The nanobody covers a mostly helical face of its target, a surface rich in tyrosine and leucine, edged with acidic side chains and closed off at one end by a short glycine-containing loop. The target is a bacterial helix-turn-helix transcriptional regulator, or possibly one domain of it. Everything here, structures and binding effects alike, is predicted by computation; nothing has been measured at the bench.

Target sequence: MARINAKALHEQAMRDDPEYRREYEALEEEYNLVEAMLDARQQAGLTQAQVAERMGVKQPVVAKMEGGKSNVSLDTLKRYAKATGTKIKVEFTRV
Starting nanobody sequence: DVQLQASGGGSVQAGGSLRLSCVASQNISDFIAMGWYRQVPGSQRERVALIFGDYILYAGSVEGRFTISRDNAKNSIYLQMNNLKPEDSAVYYCRAQSSNGYWGQGTQVTVSS

This is the structural model for those sequences.
Amino acid sequence: MARINAKALHEQAMRDDPEYRREYEALEEEYNLVEAMLDARQQAGLTQAQVAERMGVKQPVVAKMEGGKSNVSLDTLKRYAKATGTKIKVEFTRV
Amino acid sequence: DVQLQASGGGSVQAGGSLRLSCVASQNISDFIAMGWYRQVPGSQRERVALIFGDYILYAGSVEGRFTISRDNAKNSIYLQMNNLKPEDSAVYYCRAQSSNGYWGQGTQVTVSS
Repeated sequence: MARINAKALHEQAMRDDPEYRREYEALEEEYNLVEAMLDARQQAGLTQAQVAERMGVKQPVVAKMEGGKSNVSLDTLKRYAKATGTKIKVEFTRV
Repeated sequence: DVQLQASGGGSVQAGGSLRLSCVASQNISDFIAMGWYRQVPGSQRERVALIFGDYILYAGSVEGRFTISRDNAKNSIYLQMNNLKPEDSAVYYCRAQSSNGYWGQGTQVTVSS
């Protein structure tokens, strides 16, 4: 049985696919946000539907935010934070 | 609901290799992300490697040395750890994400100089 070697596919794409590379360089920040939202909701003991109710939106809106690649506005993030009993703290780190 | 079973930890000398495995109780193609995290006592867990959609993310400190992989037929992900250093010593956890996030039990990796 053959194993999938994700490192080889990743390294090839970083060399050969400029679009993959650009998305990779943005992905850590995108995933940090997705993970933080999920953690905030789970720590509050809330379902996606309950967060959606608190935000005044339909549940699929929350599911899409938590799935990434949704271009969530700052206003929407603030409402999500309020719904989950958290605050947003933003830091820009020198590269 | 979702169970994750991590294994493959152990003790090795610096420069050695280990391979971690994580088996999920459901079809792993249903998760939006799966990955490996590690924790040293007194510190927060840090993300080591992640499969997120079609992309893979590595922590800078392990890039080039560690390789995450996925075997959908076995509902498993793996972490091949090469050229291990004492600073890689930690408890390693697997995580899977769908509508909720799930954590596996930790497996200890100890690297002696």

Numbering runs sequentially along each chain, not by an antibody scheme. In the starting model, the binder's Phe52, Tyr55 and Leu57, all in CDR2, lie against the target's Tyr20, Tyr24, Leu27 and Tyr31. Leu50 also packs on Tyr31. In CDR3, Arg95 forms salt bridges with the target's Glu35 and Asp39, Gln97 contacts Tyr31 and Leu38, and the end of the loop hydrogen-bonds to Arg41 and Gln42. This is the first parent.

The first design puts valine in place of Phe52 in CDR2 and serine in place of Gly101 in CDR3. The predicted call is reduced binding, so the parent stays. Val52 still reaches the target's Leu27 and Tyr31, and Ser101 keeps the backbone hydrogen bond to Gln42, but the binder's Arg47 and Gln97 lose their packing on Tyr31. Valine is smaller than phenylalanine and not aromatic, which probably leaves this patch less well filled.

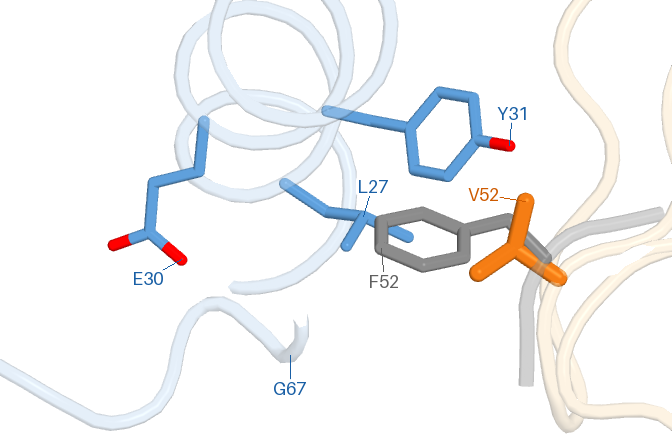
Valine in place of Phe52, near the target's Leu27, Glu30, Tyr31 and Gly67, with the old side chain gray, the new one orange and the target's residues blue. In every panel, a dashed line is a polar contact in that particular model; the description keeps to bonds found in a majority of the models.

Next come tryptophan in place of Tyr55 and glutamate in place of Leu57, both in CDR2. Together they are expected to weaken binding badly, and the parent is kept. Tyr55 had packed on the target's Tyr20, Glu23 and Leu27 and hydrogen-bonded to Glu23; Leu57 had packed on Tyr24 and Glu28. The model finds no reliable placement for the new pair. A likely problem is Glu57, which brings negative charge towards Glu28.

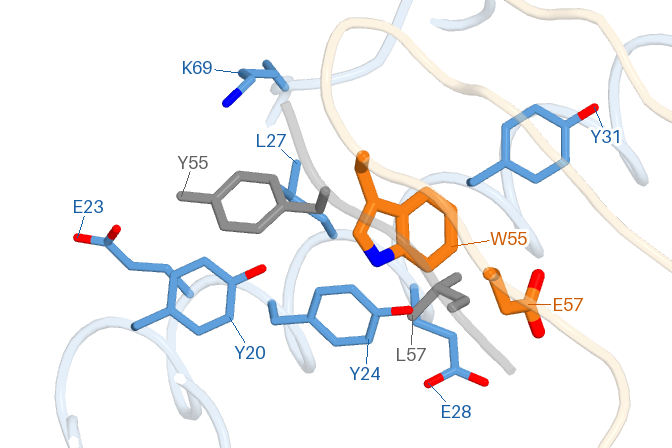
Tryptophan in place of Tyr55 and glutamate in place of Leu57, near the target's Tyr20, Glu23, Tyr24, Leu27, Glu28, Tyr31 and Lys69.

Another design has arginine in place of Tyr55 and leucine in place of Arg95. Set against the parent, its predicted affinity comes out far behind, and neither swap is carried forward. Arg95 had bridged to the target's Glu35 and Asp39, and leucine has no charge to offer them, a plausible cost. With no dependable model of the complex, the share owed to each swap stays open.

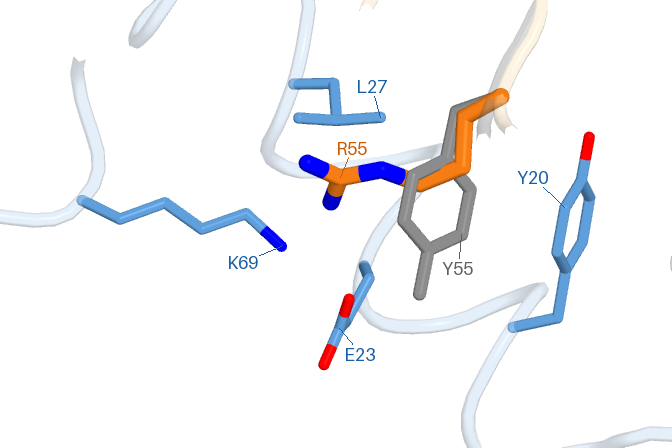
Arginine in place of Tyr55, laid onto the earlier design's pose, near the target's Tyr20, Glu23, Leu27 and Lys69.

In CDR3, arginine replaces Gln97 and isoleucine replaces Ser99. The predicted affinity is a decline from the parent, which remains in use. Gln97 had hydrogen-bonded to the target's Tyr31 and packed on it and on Leu38. Arg97 keeps only Leu38, adding a side-chain hydrogen bond to the backbone of Glu66. Ile99 retains the backbone hydrogen bond to Arg41, while the binder's Tyr55 comes away from Tyr20. Losing Tyr31 may be what the new bond fails to repay.

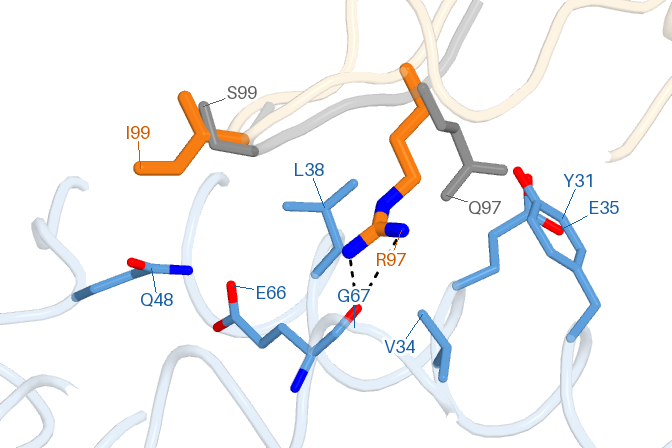
Arginine in place of Gln97 and isoleucine in place of Ser99, near the target's Tyr31, Val34, Glu35, Leu38, Gln48, Glu66 and Gly67.

The following design carries glycine in place of Asp54 and lysine in place of Leu57. With both in place, the binder is predicted to underperform the parent, so they are dropped. Asp54 had made only marginal contact with the target's Tyr20, and Gly54 makes none that lasts. Lys57 keeps the packing on Tyr24 and Glu28 and even gains a salt bridge with Glu28, as does the binder's Arg47. The contacts don't account for the decline.

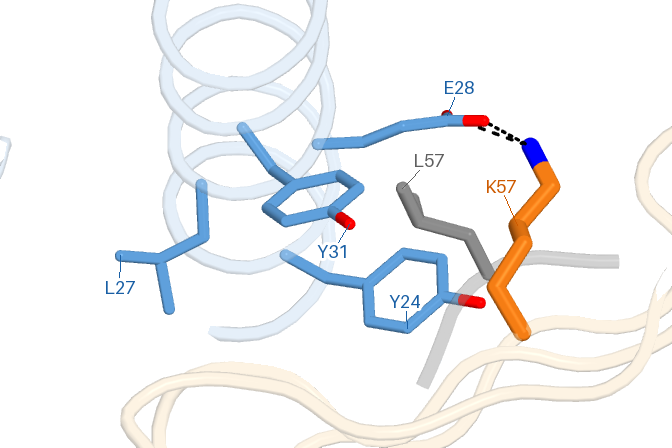
Lysine in place of Leu57, near the target's Tyr24, Leu27, Glu28 and Tyr31.

Now leucine takes the place of Tyr55, and arginine that of Ser99. The predicted call is a large loss of binding, and the parent stands. Tyr55 had supplied both packing and a hydrogen bond to the target's Glu23, while Ser99 had bonded through its backbone to Arg41. The new contacts can't be read with confidence, but Arg99 would place like charge close to Arg41, which may hurt.

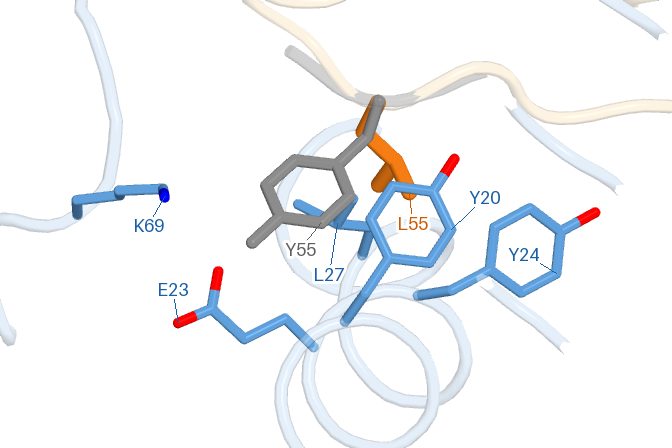
Leucine in place of Tyr55, laid onto the earlier design's pose, near the target's Tyr20, Glu23, Tyr24, Leu27 and Lys69.

A single swap follows: tyrosine in place of Arg95. It is expected to weaken binding severely, and the parent is unchanged. With nothing else altered, the drop belongs to this position. Arg95 had paired with the target's Glu35 and Asp39; tyrosine is neutral, and the loss of that charge pairing is the likely reason. The model offers no trustworthy replacement contacts.

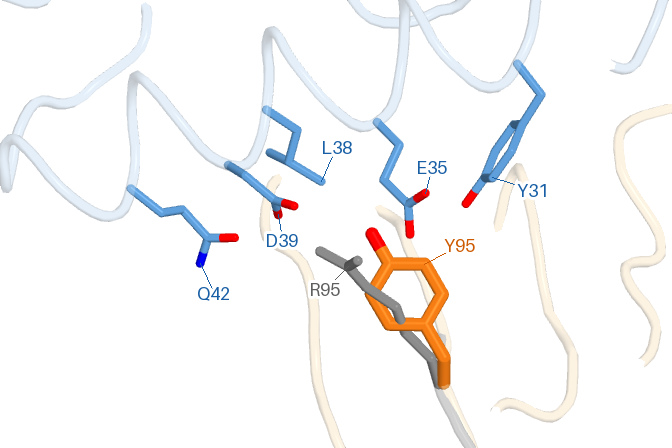
Tyrosine in place of Arg95, laid onto the earlier design's pose, near the target's Tyr31, Glu35, Leu38, Asp39 and Gln42.

The next design places phenylalanine at Leu57 and asparagine at Ser99. Its predicted affinity comes out ahead, and it becomes the new parent. Phe57 keeps the target's Tyr24 and Glu28 and adds Leu27, as a larger, aromatic side chain plausibly would. Asn99 keeps its backbone hydrogen bond to Arg41 and gains one to Gln48. Nearby, Tyr55 now packs on Tyr24 and Ile32 on Gly67. The two swaps arrive together, so the credit is shared.

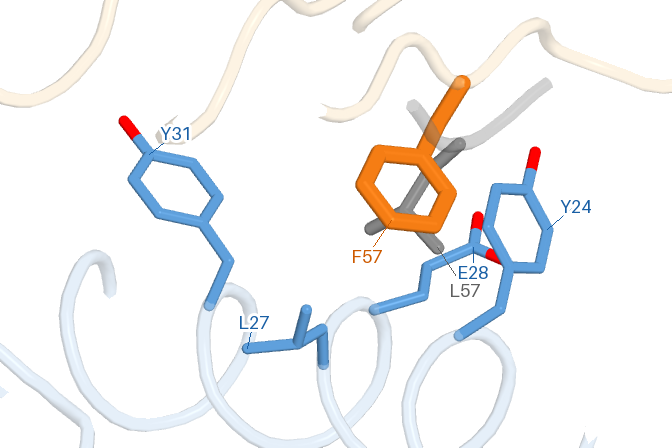
Phenylalanine in place of Leu57, near the target's Tyr24, Leu27, Glu28 and Tyr31.

On that parent, tyrosine alone replaces Phe52. The prediction is an improvement, and the swap is carried forward. Tyr52 keeps the packing on the target's Leu27 and Tyr31, and adds both packing on Glu30 and a hydrogen bond to it. The ring is retained and a hydroxyl added, which probably explains the gain.

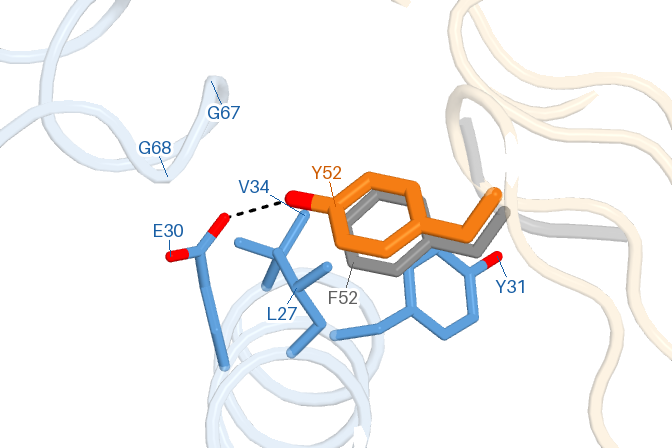
Tyrosine in place of Phe52, near the target's Leu27, Glu30, Tyr31, Val34, Gly67 and Gly68.

Leucine then returns in place of Phe57, by itself. The binder is predicted to match the parent, which is kept. Leu57 holds the target's Tyr24 but gives up Leu27 and Glu28, and the binder's Gln97 loses its packing on Tyr31. Against that, the binder's Glu63 gains a hydrogen bond to His10, and Gly64 a backbone one to Glu11. These gains may offset the losses.

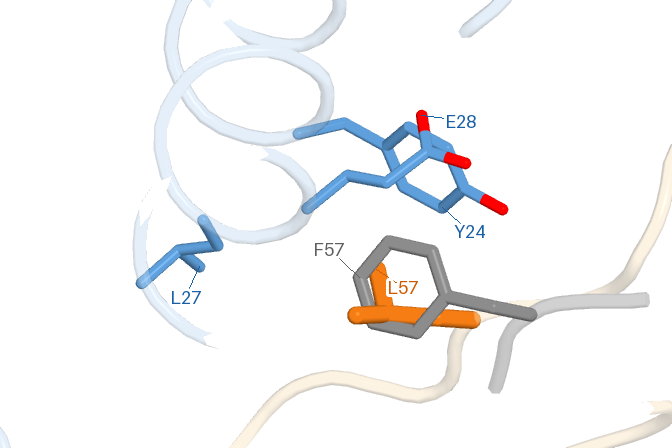
Leucine in place of Phe57, near the target's Tyr24, Leu27 and Glu28.

Aspartate now goes in at two places, Tyr52 and Gly101. The predicted call is much weaker binding, and the parent holds. Tyr52 had packed on the target's Leu27, Glu30 and Tyr31 and hydrogen-bonded to Glu30. Aspartate loses the ring and brings negative charge towards Glu30, a likely penalty. Gly101 had bonded through its backbone to Gln42, but no firm model shows what becomes of that.

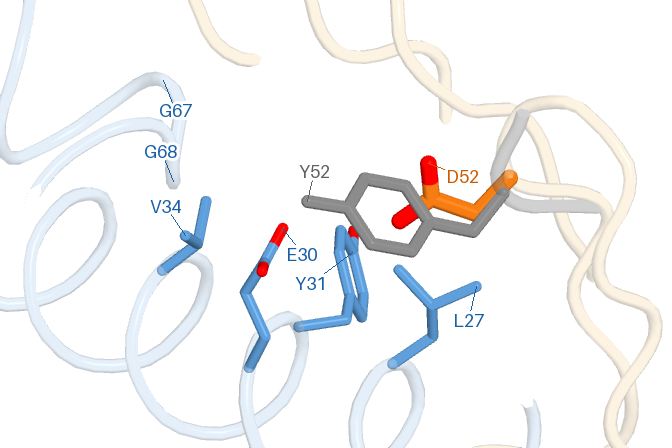
Aspartate in place of Tyr52, laid onto the earlier design's pose, near the target's Leu27, Glu30, Tyr31, Val34, Gly67 and Gly68.

In the next design, phenylalanine replaces Ile32 in CDR1 and arginine replaces Tyr55. The pair is expected to improve binding and becomes the parent. Ile32 had made only slight contact with the target's Glu66; the larger Phe32 packs on Val34 and Gly67, a plausible source of gain. Arg55 trades the hydrogen bond to Glu23 for one to Tyr20 while still packing on Tyr24 and Leu27. Arginine at 55 is therefore workable here, although it also appeared in the failed pairing with Leu95.

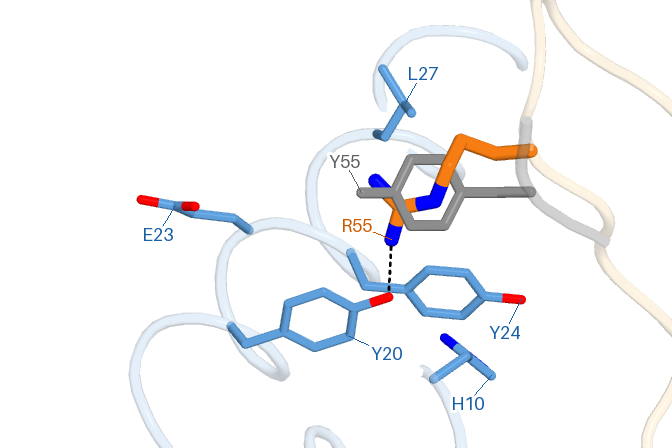
Arginine in place of Tyr55, near the target's His10, Tyr20, Glu23, Tyr24 and Leu27.

Serine in place of Leu50 and arginine in place of Phe57 come next. The predicted affinity falls far behind the parent's, and both are discarded. Leu50 had packed on the target's Tyr31, and Phe57 on Tyr24, Leu27 and Glu28. Both swaps exchange a greasy side chain for a polar one, which probably costs packing, though the model is too uncertain to show it.

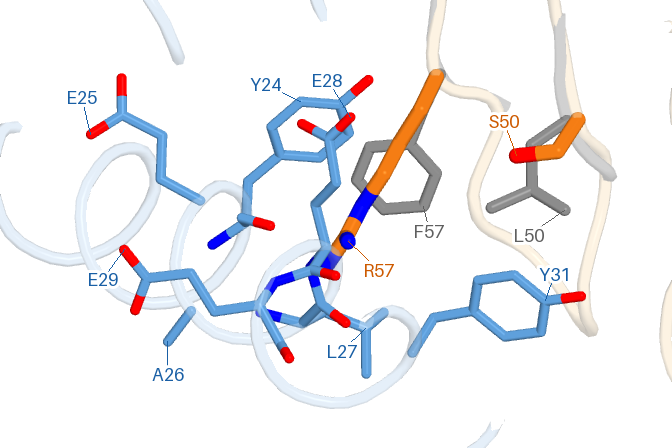
Serine in place of Leu50 and arginine in place of Phe57, laid onto the earlier design's pose, near the target's Tyr24, Glu25, Ala26, Leu27, Glu28, Glu29 and Tyr31.

Another design combines valine in place of Leu50 with isoleucine in place of Gly101. The prediction is a steep decline from the parent, which stays. Val50 still packs on the target's Tyr31, and Ile101 keeps the backbone bond to Gln42 while adding packing on it and on Leu38. Elsewhere, Phe32 loses Val34, Arg47 its salt bridge with Glu28, and Arg55 its bond to Tyr20. Ile101 is far bulkier than glycine and may disturb the fit, but the contacts don't explain so large a drop.

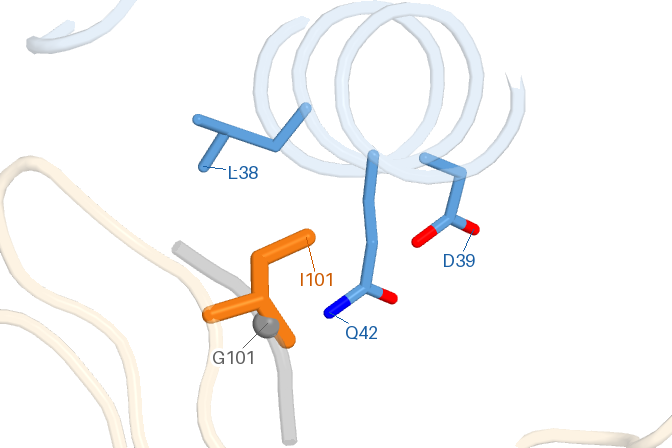
Isoleucine in place of Gly101, near the target's Leu38, Asp39 and Gln42.

Proline now replaces Leu50, and serine replaces Asn99. With these in place, the binder is predicted to underperform the parent, and they go no further. Pro50 still touches the target's Tyr31, and Ser99 keeps its backbone bond to Arg41 but loses the packing on Gln48, as a shorter side chain might. The binder's Arg47 also loses its salt bridge with Glu28. Which swap matters more is unresolved.

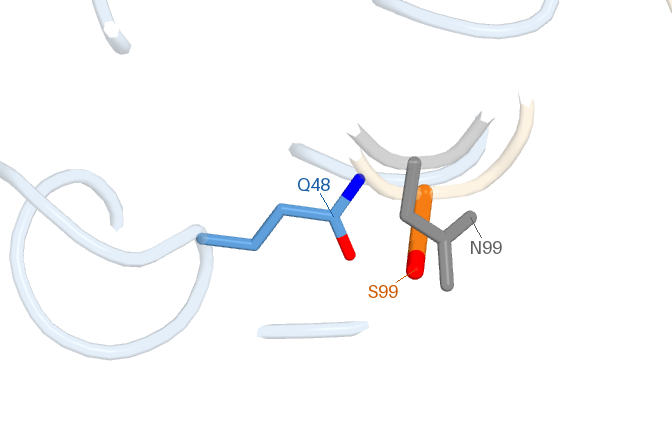
Serine in place of Asn99, near the target's Gln48.

Methionine in place of Ile56 is paired with aspartate in place of Gln97. The predicted call is enhanced binding, and both swaps are carried forward. Met56 keeps the backbone hydrogen bond to the target's Tyr24; Asp97 keeps the hydrogen bond to Tyr31 and the packing on Tyr31 and Leu38. Arg55 regains packing on Tyr20, yet Arg47 loses its salt bridge with Glu28 and Arg95 its bridge to Glu35. The contacts leave the gain unexplained.

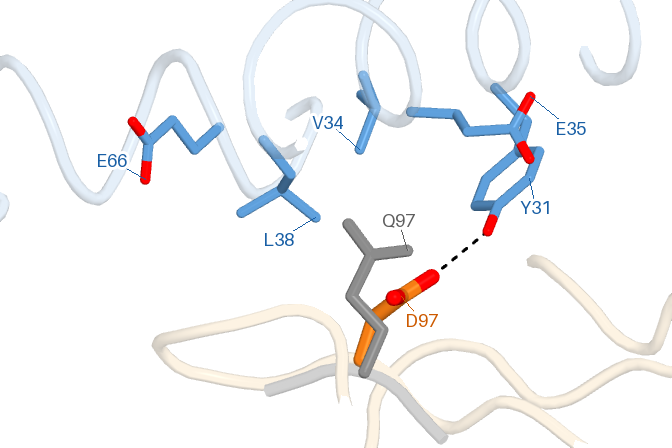
Aspartate in place of Gln97, near the target's Tyr31, Val34, Glu35, Leu38 and Glu66.

This last design is the best of the run, and is predicted to bind far better than the starting nanobody. It carries Phe32, Tyr52, Arg55, Met56, Phe57, Asp97 and Asn99.

Final nanobody sequence: DVQLQASGGGSVQAGGSLRLSCVASQNISDFFAMGWYRQVPGSQRERVALIYGDRMFYAGSVEGRFTISRDNAKNSIYLQMNNLKPEDSAVYYCRADSNNGYWGQGTQVTVSS

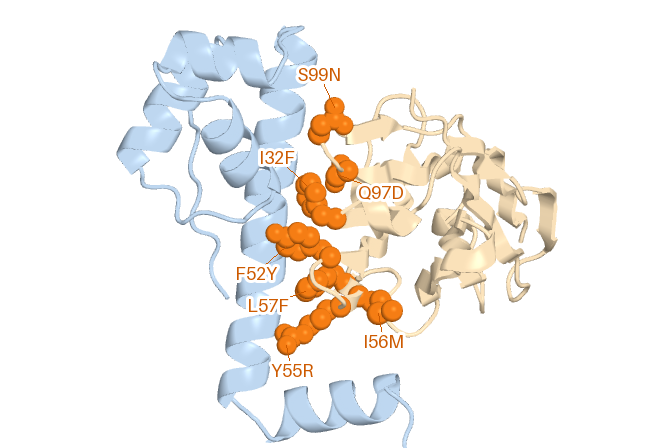
The whole final complex, with the target pale blue, the binder pale orange, and the side chains that differ from the start shown as orange spheres.

What the predictions favor is a greasy, partly aromatic CDR2 set against the target's tyrosines and leucines, with polar and charged groups placed to meet its acidic residues. Two positions rest on single swaps. Position 95 wants arginine to face Glu35 and Asp39, since tyrosine alone is predicted to be very costly. Position 52 wants tyrosine, which improves on phenylalanine by reaching Glu30; valine and aspartate both appear in losing pairs.

Position 57 suits a hydrophobic side chain, with leucine and phenylalanine predicted to be equivalent when compared directly. Glutamate, lysine and arginine there all sit in losing pairs, even though the last two could complement Glu28. Leucine at 50 looks worth keeping against Tyr31, as does glycine at 101, because every replacement tried at either belongs to a losing pair.

The remaining advice is softer. Phenylalanine at 32, arginine at 55, methionine at 56 and asparagine at 99 are favored only as members of winning pairs, and arginine at 55 also has a losing one. At 97, aspartate or glutamine can hold Tyr31, whereas arginine loses it in the model. The clearest things to avoid are removing the positive charge at 95 and, more tentatively, putting negative charge beside Glu28 or Glu30.